The target is a response regulator from Sphaerotilaceae, and the sequence used here may be only one domain of it. Response regulators are the receiving half of bacterial two-component signalling systems.

Target sequence: MNTTDAALPVLVVGADRATAELLREWLADSGCAVEEDPSRGSGPGRYALIVVDVPYPRQGKTEPLQRMAHEYPGTPVIALSPTFHPSVEPSGEAARALGVHAVLPKPLHRGTLVAAAHRLLQLPPPPP

The site combines strand residues (Leu8, Pro9, Ala33, Glu35) with loops (Thr4 to Ala7, Arg40, Pro44 to Ala48, Pro73 to Thr75) and the chain's far end around Leu121 to Leu123. It offers greasy patches, exposed backbone and a few charges: Asp5, Glu35, Arg40 and Arg46.

The binder is a nanobody of 112 residues, numbered sequentially along the chain.

Starting nanobody: EVQLVESGGGLVQAGGSLRLSCVASGITIKNRFMAWYRQPPGNERDWVATIVRRLKMYADSVKGRFTVSRDNAKNTLYLQMNSLEPEDTATYYCWDYEPDIWGQGTLVTVSS

This is the structural model for those sequences.
Amino acid sequence: MNTTDAALPVLVVGADRATAELLREWLADSGCAVEEDPSRGSGPGRYALIVVDVPYPRQGKTEPLQRMAHEYPGTPVIALSPTFHPSVEPSGEAARALGVHAVLPKPLHRGTLVAAAHRLLQLPPPPP
Amino acid sequence: EVQLVESGGGLVQAGGSLRLSCVASGITIKNRFMAWYRQPPGNERDWVATIVRRLKMYADSVKGRFTVSRDNAKNTLYLQMNSLEPEDTATYYCWDYEPDIWGQGTLVTVSS
């Protein structure tokens, strides 16, 4: 793994410790470094991907998503929620309605998370 | 010692084009997380464009007009700026995420 001189910084917002640790573990093989607190300054251009855990997006409680769009315009965002339908299309109408690039239901599955991250980071598809 | 050196700035009329270069030494830029920022006179530094591997991201204000790219053989990051507007006037900085370093900047002035 010596061809990636720097990690791909991924910001995780609103996740509990267990979810953040899963994200860190599952994305490590993709060359991602997960941060929960912006250590290198905040603002646009500082992260390659943002993952936001949003418990009630359908009740209009989307303030964390609006904050990320404001603070990090142009950065891909994945929204996680236990309220998304298990069969939701990640880049379908729900993502468009929320103004994000993908939505994933909780409980998370490794394969769907890694596939979504690879697509938004333009990495090769993960092996089956 | 890692260094980033920007060049290609200058005075250009609105509607014109410039290509900025950022030559890196002490690191190999291939696949790295790098970006262009700009600081308009009297204002804070604003993000312009980011490149990591093949992913390219742009601020809304420059999308469709600016293109970031890199030439691995020359160890150089580029910013192609087209359809320049007076609001693009700024000192443009090249940035590398790790080790979190900046170039000295190159001034772009867009006149009406």

In CDR1, the binder's Phe33 lies against target residues Pro9 and Gly45 to Ala48. The framework adds Tyr37, which hydrogen-bonds to the backbone of Pro44, and Trp47, which rests on Pro44 and Gly45. CDR2 covers Leu8 and Leu121 to Leu123, while CDR3 brings Trp95 to Arg46 and Tyr97 to Pro9, Glu35 and Arg40.

Structures and binding effects alike are computed here; none has been measured. Each round mutates the best design so far, called the parent.

### Round 1: positions 52 and 54

Two CDR2 mutations come together: valine 52 to glycine and arginine 54 to threonine. In the parent, Val52 sits against the target's Leu8, while Arg54 makes only slight contact with Gln122.

The double mutant comes out far ahead in the prediction and becomes the new parent. Gly52 has little contact left with Leu8, but the side chain of Thr54 now hydrogen-bonds to the backbone of Gln122. Nearby, Thr50 gains a hydrogen bond to the backbone of Gly45. A likely reason is that a small polar side chain suits exposed backbone better than a long charged one, though the two mutations can't be separated.

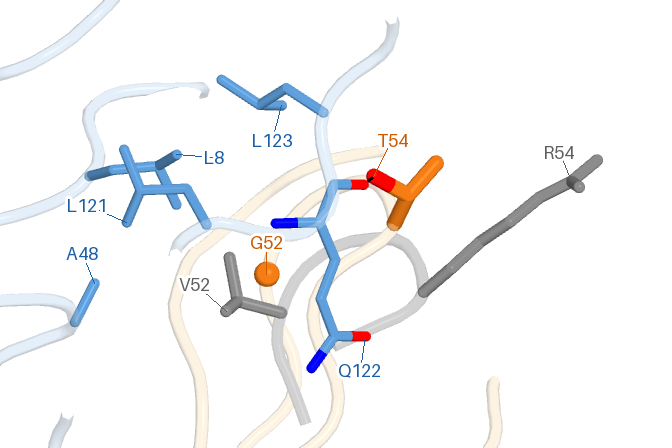
Valine 52 to glycine and arginine 54 to threonine, near target residues Leu8, Ala48 and Leu121 to Leu123; old side chains are gray, new ones orange and the target's residues blue. The close-ups each come from a single predicted structure, whose polar contacts are dashed; only those that persist from model to model count as bonds in the text.

### Round 2: position 33

Phenylalanine 33 is mutated to leucine. This CDR1 ring lies over the target's Pro9, Arg46, Tyr47 and Ala48, in the middle of the interface.

By the model, the mutant is far less likely to bind, and the parent stays. No trustworthy placement emerges for the complex, so there are no new contacts to read. Leucine is greasy too, but smaller and not aromatic; the inference is that this surface needs the broad, flat ring.

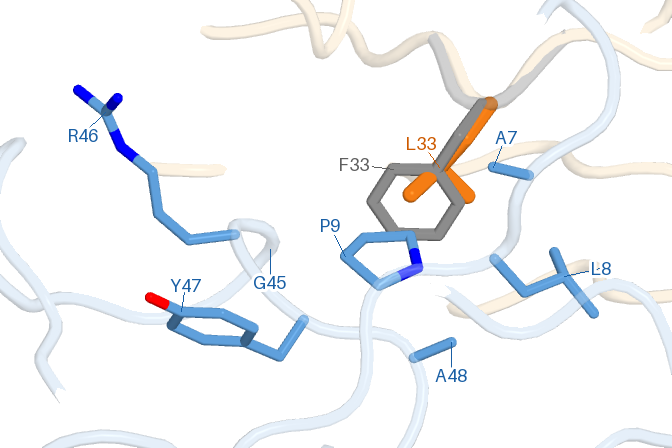
Phenylalanine 33 to leucine, laid onto the parent's pose, with target residues Pro9, Arg46, Tyr47 and Ala48 among those drawn.

### Round 3: position 97

Tyrosine 97 is mutated to phenylalanine, which removes a single hydroxyl group. In the parent, this CDR3 residue rests on the target's Pro9 and Arg40, its side chain hydrogen-bonds to Glu35, and its backbone hydrogen-bonds to Arg40.

Predicted affinity decreases sharply, and the parent is kept. The model again finds no dependable pose. Phenylalanine keeps the ring but can't hydrogen-bond through its side chain, so the lost link to Glu35 is the probable cause.

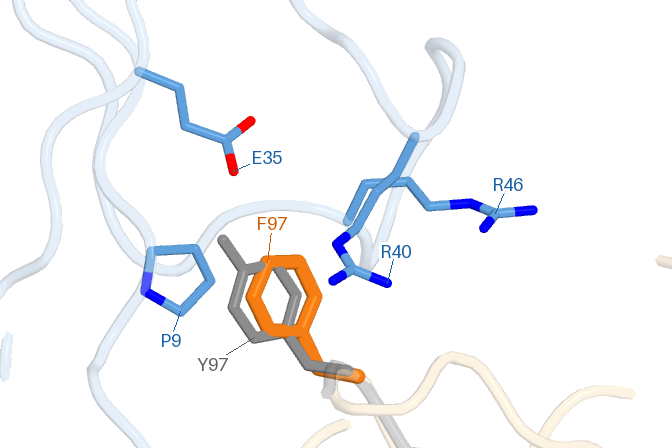
Tyrosine 97 to phenylalanine, near target residues Pro9, Glu35, Arg40 and Arg46.

### Round 4: positions 54 and 55

Threonine 54 and leucine 55 are both mutated to isoleucine. Thr54 holds its hydrogen bond to the backbone of the target's Gln122, and Leu55 nestles against Ala48, Leu121 and Gln122.

The pair is expected to hurt binding, so the parent is unchanged. Ile54 lies against Gln122 without the hydrogen bond, and Ile55 touches only Leu121. The backbone of Lys56 also loses a hydrogen bond to Gln122. Isoleucine's side chain has no polar group to replace threonine's, which may explain the drop, but this round alone can't say which mutation is responsible.

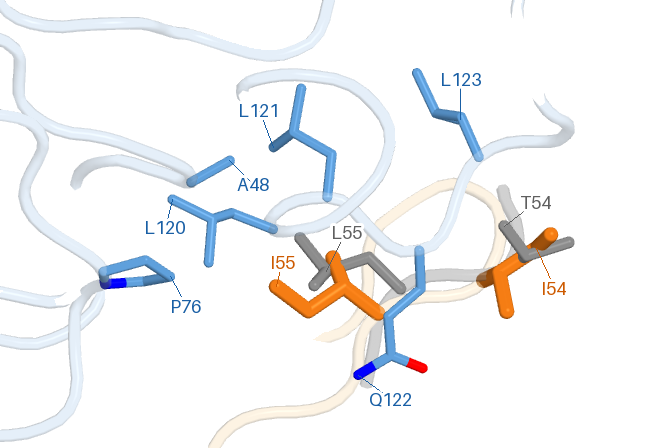
Threonine 54 and leucine 55 to isoleucine, near target residues Ala48, Pro76 and Leu120 to Leu123.

### Round 5: positions 53 and 95

Arginine 53 is mutated to tryptophan and tryptophan 95 to aspartate. Arg53, in CDR2, lies along the target's Leu8 and Leu123 and hydrogen-bonds to the backbone of Ser30. Trp95, in CDR3, covers Arg46.

The double mutant is expected to be a far weaker binder, and the parent stands. With no reliable pose, the contacts can't apportion the blame. One plausible factor is that aspartate, small and charged, can't supply the broad surface of Trp95.

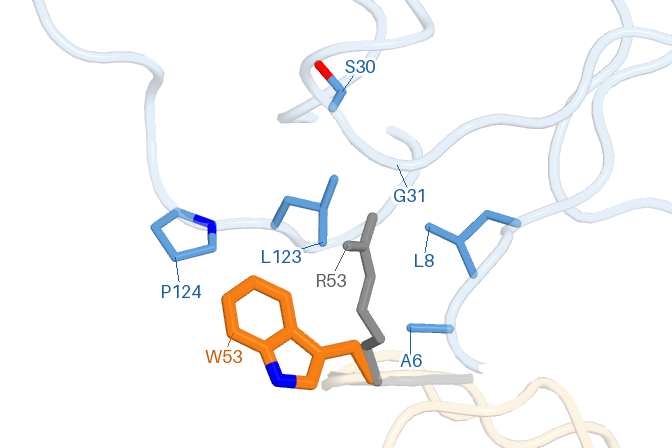
Arginine 53 to tryptophan, laid onto the parent's pose, near target residues Ala6, Leu8, Ser30, Gly31 and Leu123.

### Round 6: positions 55 and 100

Leucine 55 is mutated to arginine and aspartate 100 to glutamine. Leu55 sits among the target's Ala48, Leu121 and Gln122; Asp100, in CDR3, only grazes Arg40 and Arg46.

The result falls far behind in the prediction, leaving the parent in place. The complex can't be placed with confidence. Arginine puts a charge where a greasy side chain had been, a likely penalty, while glutamine removes a negative charge close to two arginines. The effects remain entangled.

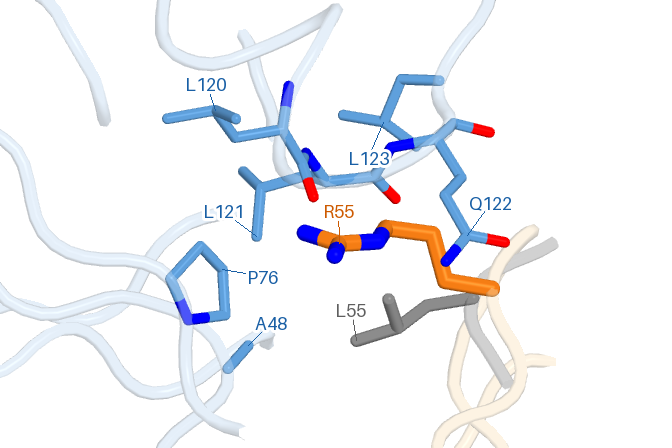
Leucine 55 to arginine, laid onto the parent's pose, near target residues Ala48, Leu121 and Gln122.

### Round 7: position 53

Arginine 53 is mutated to glycine, which strips away the side chain that reaches the target's Leu8, Leu123 and the backbone of Ser30.

Predicted affinity stays about the same, and the parent is retained. Gly53 has no steady contact with the target at all. The inference is that the arginine's contacts, though numerous, contribute little in this parent.

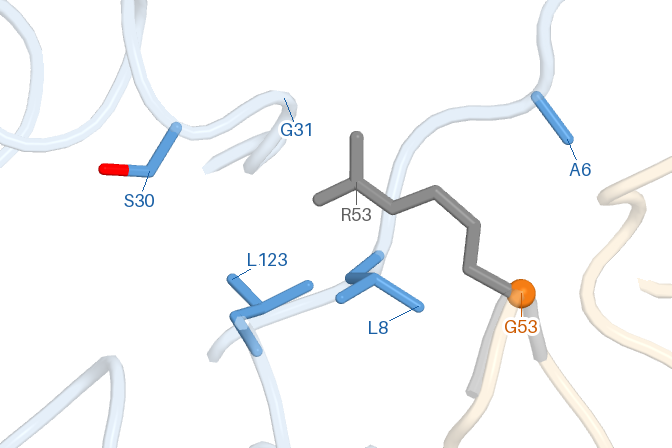
Arginine 53 to glycine, near target residues Ala6, Leu8, Ser30, Gly31 and Leu123.

### Round 8: positions 53 and 57

Arginine 53 is mutated to tyrosine and methionine 57 to arginine. Arg53 has the contacts just described; Met57, at the end of CDR2, lightly touches the target's Tyr47, Ala48, Gly74 and Pro76.

By the model, this version is about as likely to bind as the parent, which is kept. Tyr53 lies against Met1 and Leu123, and Arg57 hydrogen-bonds to the backbone of Ala48 and Leu120 while resting on Pro76. Elsewhere, Phe33 loses its contact with Arg46 and Thr50 its hydrogen bond to Gly45. Gains and losses may simply offset each other.

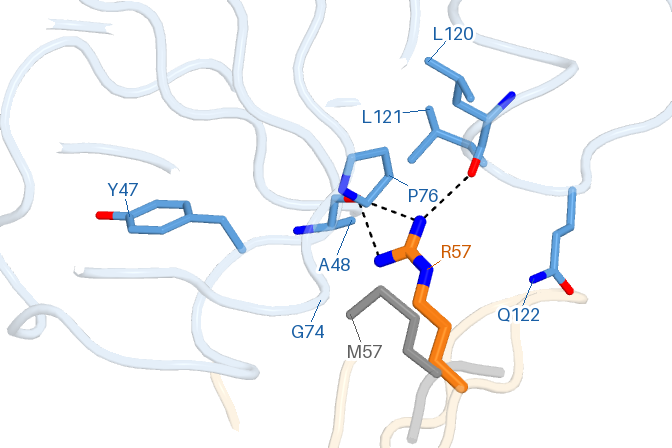
Methionine 57 to arginine, near target residues Tyr47, Ala48, Gly74, Pro76 and Leu120.

### Round 9: positions 52, 54 and 97

Three mutations come together: glycine 52 to valine, threonine 54 to arginine and tyrosine 97 to arginine. Gly52 barely meets the target's Leu8, Thr54 hydrogen-bonds to the backbone of Gln122, and Tyr97 engages Pro9, Glu35 and Arg40.

The triple mutant is expected to bind about as well as the parent, which remains the reference. Val52 regains Leu8, while Arg54 loses the hydrogen bond. Arg97 forms a salt bridge with Glu35 but lies close to Arg40, which has the same charge. Unlike phenylalanine, arginine can still answer Glu35, which may be why position 97 tolerates it here.

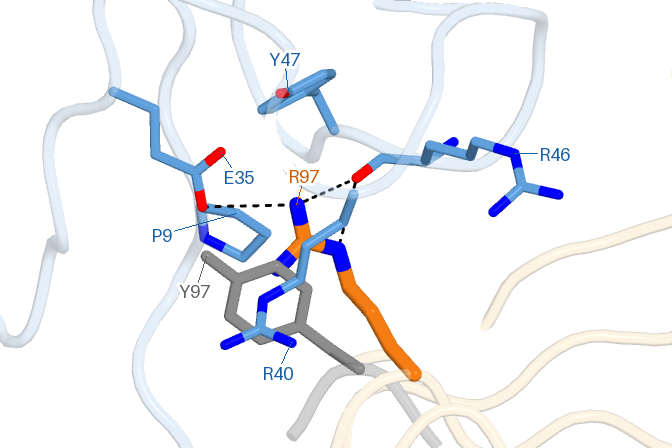
Tyrosine 97 to arginine, near target residues Pro9, Glu35, Arg40 and Arg46.

### Round 10: position 55

Leucine 55 is mutated to isoleucine, this time with Thr54 left in place. The leucine touches the target's Ala48, Leu121 and Gln122.

The mutant comes out ahead in the prediction and becomes the new parent. Ile55 keeps all three contacts and adds Leu8. Thr54 shifts its hydrogen bond to the backbone of Leu121, and the backbone hydrogen bonds from Lys56 to Gln122 and from Tyr97 to Arg40 are lost. Isoleucine is as greasy as leucine but branched differently, and that shape probably suits the pocket. Round 4 began from the same parent and differs only by isoleucine at 54, so that mutation accounts for its poorer result.

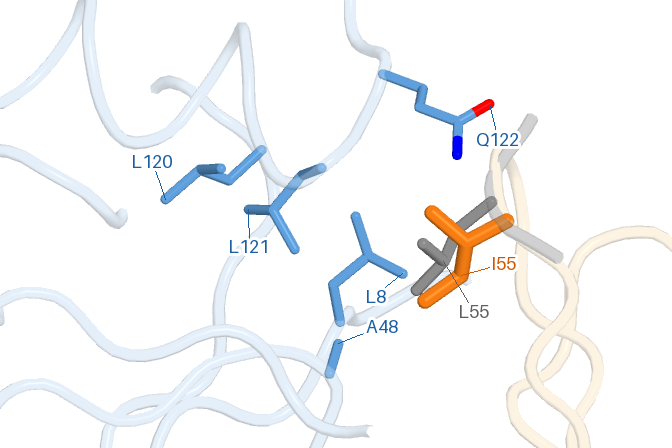
Leucine 55 to isoleucine, near target residues Leu8, Ala48, Leu121 and Gln122.

### Round 11: position 30

Lysine 30, in CDR1, is mutated to arginine. The lysine has no lasting contact with the target.

Predicted affinity is essentially unchanged, and the parent carries on. Arg30 finds no steady partner either. One positive charge replaces another away from the interface, so little change is a reasonable result.

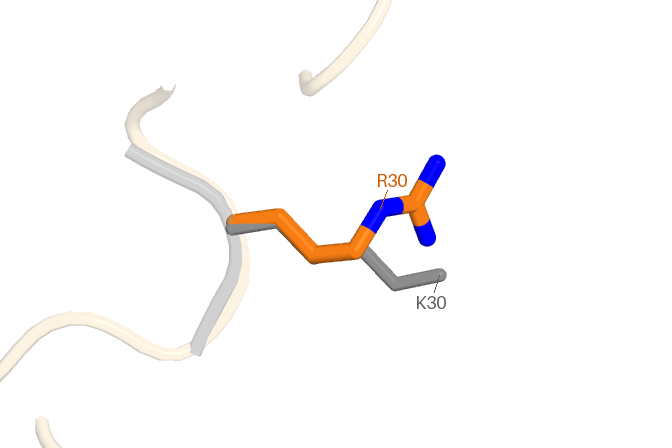
Lysine 30 to arginine, with no target residue close enough to be drawn.

### Round 12: positions 56, 98 and 99

Lysine 56 is mutated to threonine, glutamate 98 to asparagine and proline 99 to leucine. Only Glu98, in CDR3, has a steady contact: a salt bridge with the target's Arg40.

The triple mutant is expected to be a stronger binder, and all three mutations pass into the new parent. Asn98 hydrogen-bonds through its side chain to the backbone of Thr4 and Asp5, and through its own backbone to Arg40. Trp95 now reaches Arg40, though Asp100 loses a salt bridge with Arg46. Thr56 and Leu99 still touch nothing steadily. Removing a negative charge near Asp5 may help, but the credit can't be assigned to one mutation.

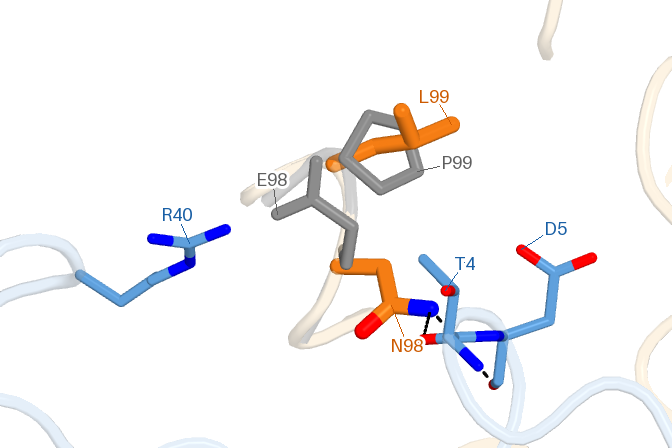
Glutamate 98 to asparagine and proline 99 to leucine, near target residues Thr4, Asp5 and Arg40.

### Round 13: position 53

Arginine 53 is mutated to leucine. In this parent, the arginine hydrogen-bonds to the backbone of the target's Ala6, Ser30 and Gly31 and lies against Leu8.

The mutant comes out behind in the prediction, so the parent holds. Leu53 keeps Leu8 but can't form the hydrogen bonds, and Asn98 loses its link to the backbone of Thr4. That loss of polar contact is a tempting reason, yet glycine, which lacks it too, held level in an earlier parent. The contacts don't fully settle the matter.

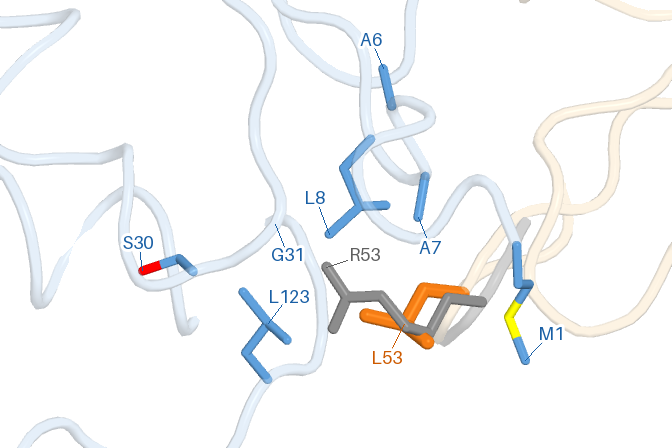
Arginine 53 to leucine, near target residues Ala6, Leu8, Ser30 and Gly31.

### Round 14: position 98

Asparagine 98 is mutated to glutamine, a side chain with the same polar group and one more carbon. The asparagine hydrogen-bonds to the backbone of the target's Thr4 and Asp5, and its own backbone to Arg40.

The model sees little to choose between the two, and the parent remains. Gln98 rests on Thr4 and keeps the backbone hydrogen bond to Arg40, but its side chain makes no hydrogen bond. Both residues are polar and uncharged, which may matter more here than exact length.

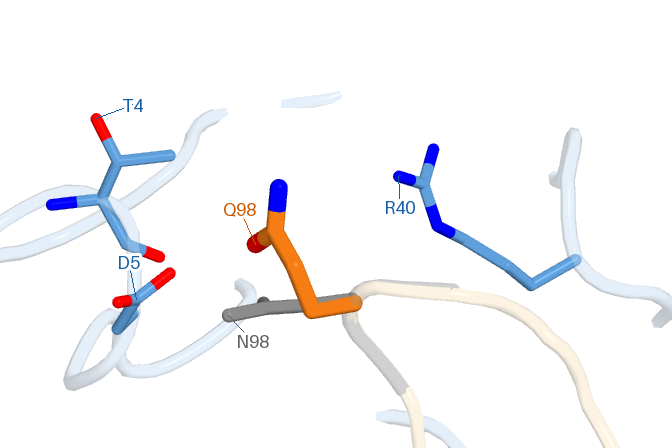
Asparagine 98 to glutamine, near target residues Thr4, Asp5 and Arg40.

### Round 15: positions 31, 98 and 100

Asparagine 31 is mutated to glutamine, asparagine 98 to glutamate and aspartate 100 to serine. Asn31 touches the target's Ala6, Asn98 makes the contacts described above, and Asp100 lies against Arg40.

This combination is much less likely to bind, by the model, and the parent is kept. No pose can be trusted. Glutamate restores a negative charge near Asp5, a possible source of repulsion, but the three changes can't be untangled.

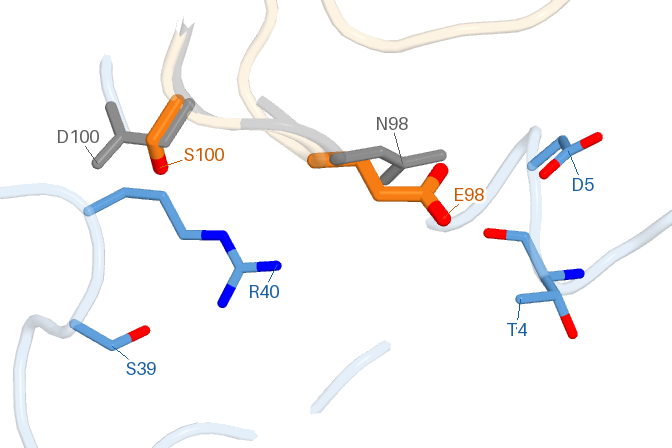
Asparagine 98 to glutamate and aspartate 100 to serine, laid onto the parent's pose, near target residues Thr4, Asp5, Ser39 and Arg40.

### Round 16: positions 33 and 54

Phenylalanine 33 is mutated to proline and threonine 54 to isoleucine. Phe33 still covers the target's Pro9, Arg46, Tyr47 and Ala48; Thr54 hydrogen-bonds to the backbone of Leu121 and lies against Gln122 and Leu123.

The pair is expected to hurt binding badly, and the parent survives. The model offers no dependable placement. Proline lacks the aromatic ring, and isoleucine lacks threonine's polar group; either loss could contribute.

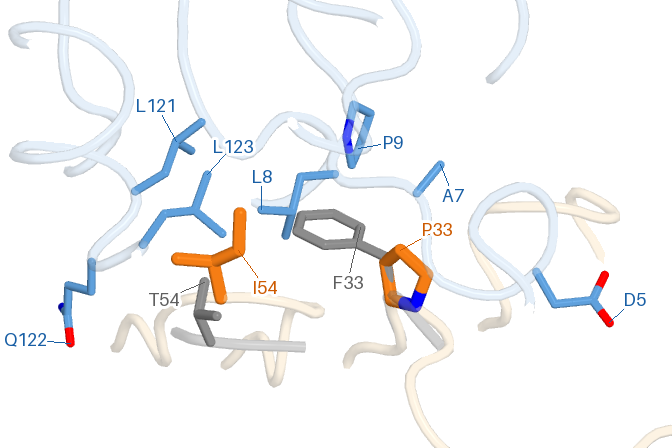
Phenylalanine 33 to proline and threonine 54 to isoleucine, laid onto the parent's pose, near target residues Pro9, Leu121, Gln122 and Leu123.

### The best design and what the target wants

The best design is the parent from round 12, which is predicted to bind far better than the starting nanobody. It carries glycine 52, threonine 54, isoleucine 55, threonine 56, asparagine 98 and leucine 99.

Final nanobody: EVQLVESGGGLVQAGGSLRLSCVASGITIKNRFMAWYRQPPGNERDWVATIGRTITMYADSVKGRFTVSRDNAKNTLYLQMNSLEPEDTATYYCWDYNLDIWGQGTLVTVSS

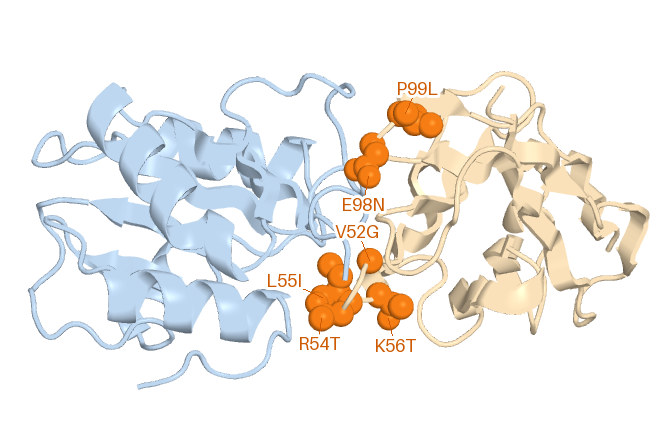
The whole final complex, with the target pale blue, the binder pale orange and the side chains that differ from the start shown as orange spheres.

The predictions favor an aromatic ring at position 33, over Pro9, Arg46, Tyr47 and Ala48: leucine alone fails there, and proline fails in company. At position 97 they favor a side chain that can answer Glu35. Tyrosine does so, phenylalanine does not, and arginine is tolerated alongside two other mutations.

In CDR2, position 55 wants a compact greasy residue, with isoleucine ahead of leucine; arginine fails there, though only tested with a second change. Its neighbor at 54 favors small, polar threonine, which can bond to the backbone near Leu121 and Gln122. Isoleucine costs affinity in the model, while arginine holds level only in a group of three. Glycine 52 arrived with threonine 54, and valine later returned in that same group without a clear loss, so its own value is unproven.

Position 53 is more permissive, but not freely so: glycine holds level, as does tyrosine in a pair, while leucine falls behind. Near Thr4 and Asp5, position 98 favors an uncharged polar residue, either asparagine or glutamine. Glutamate looks less suitable, although it was never tested by itself. Trp95 and Asp100 both lie near the target's arginines, and every design that replaces either one does far worse, always with other mutations present. Keeping them is the cautious choice.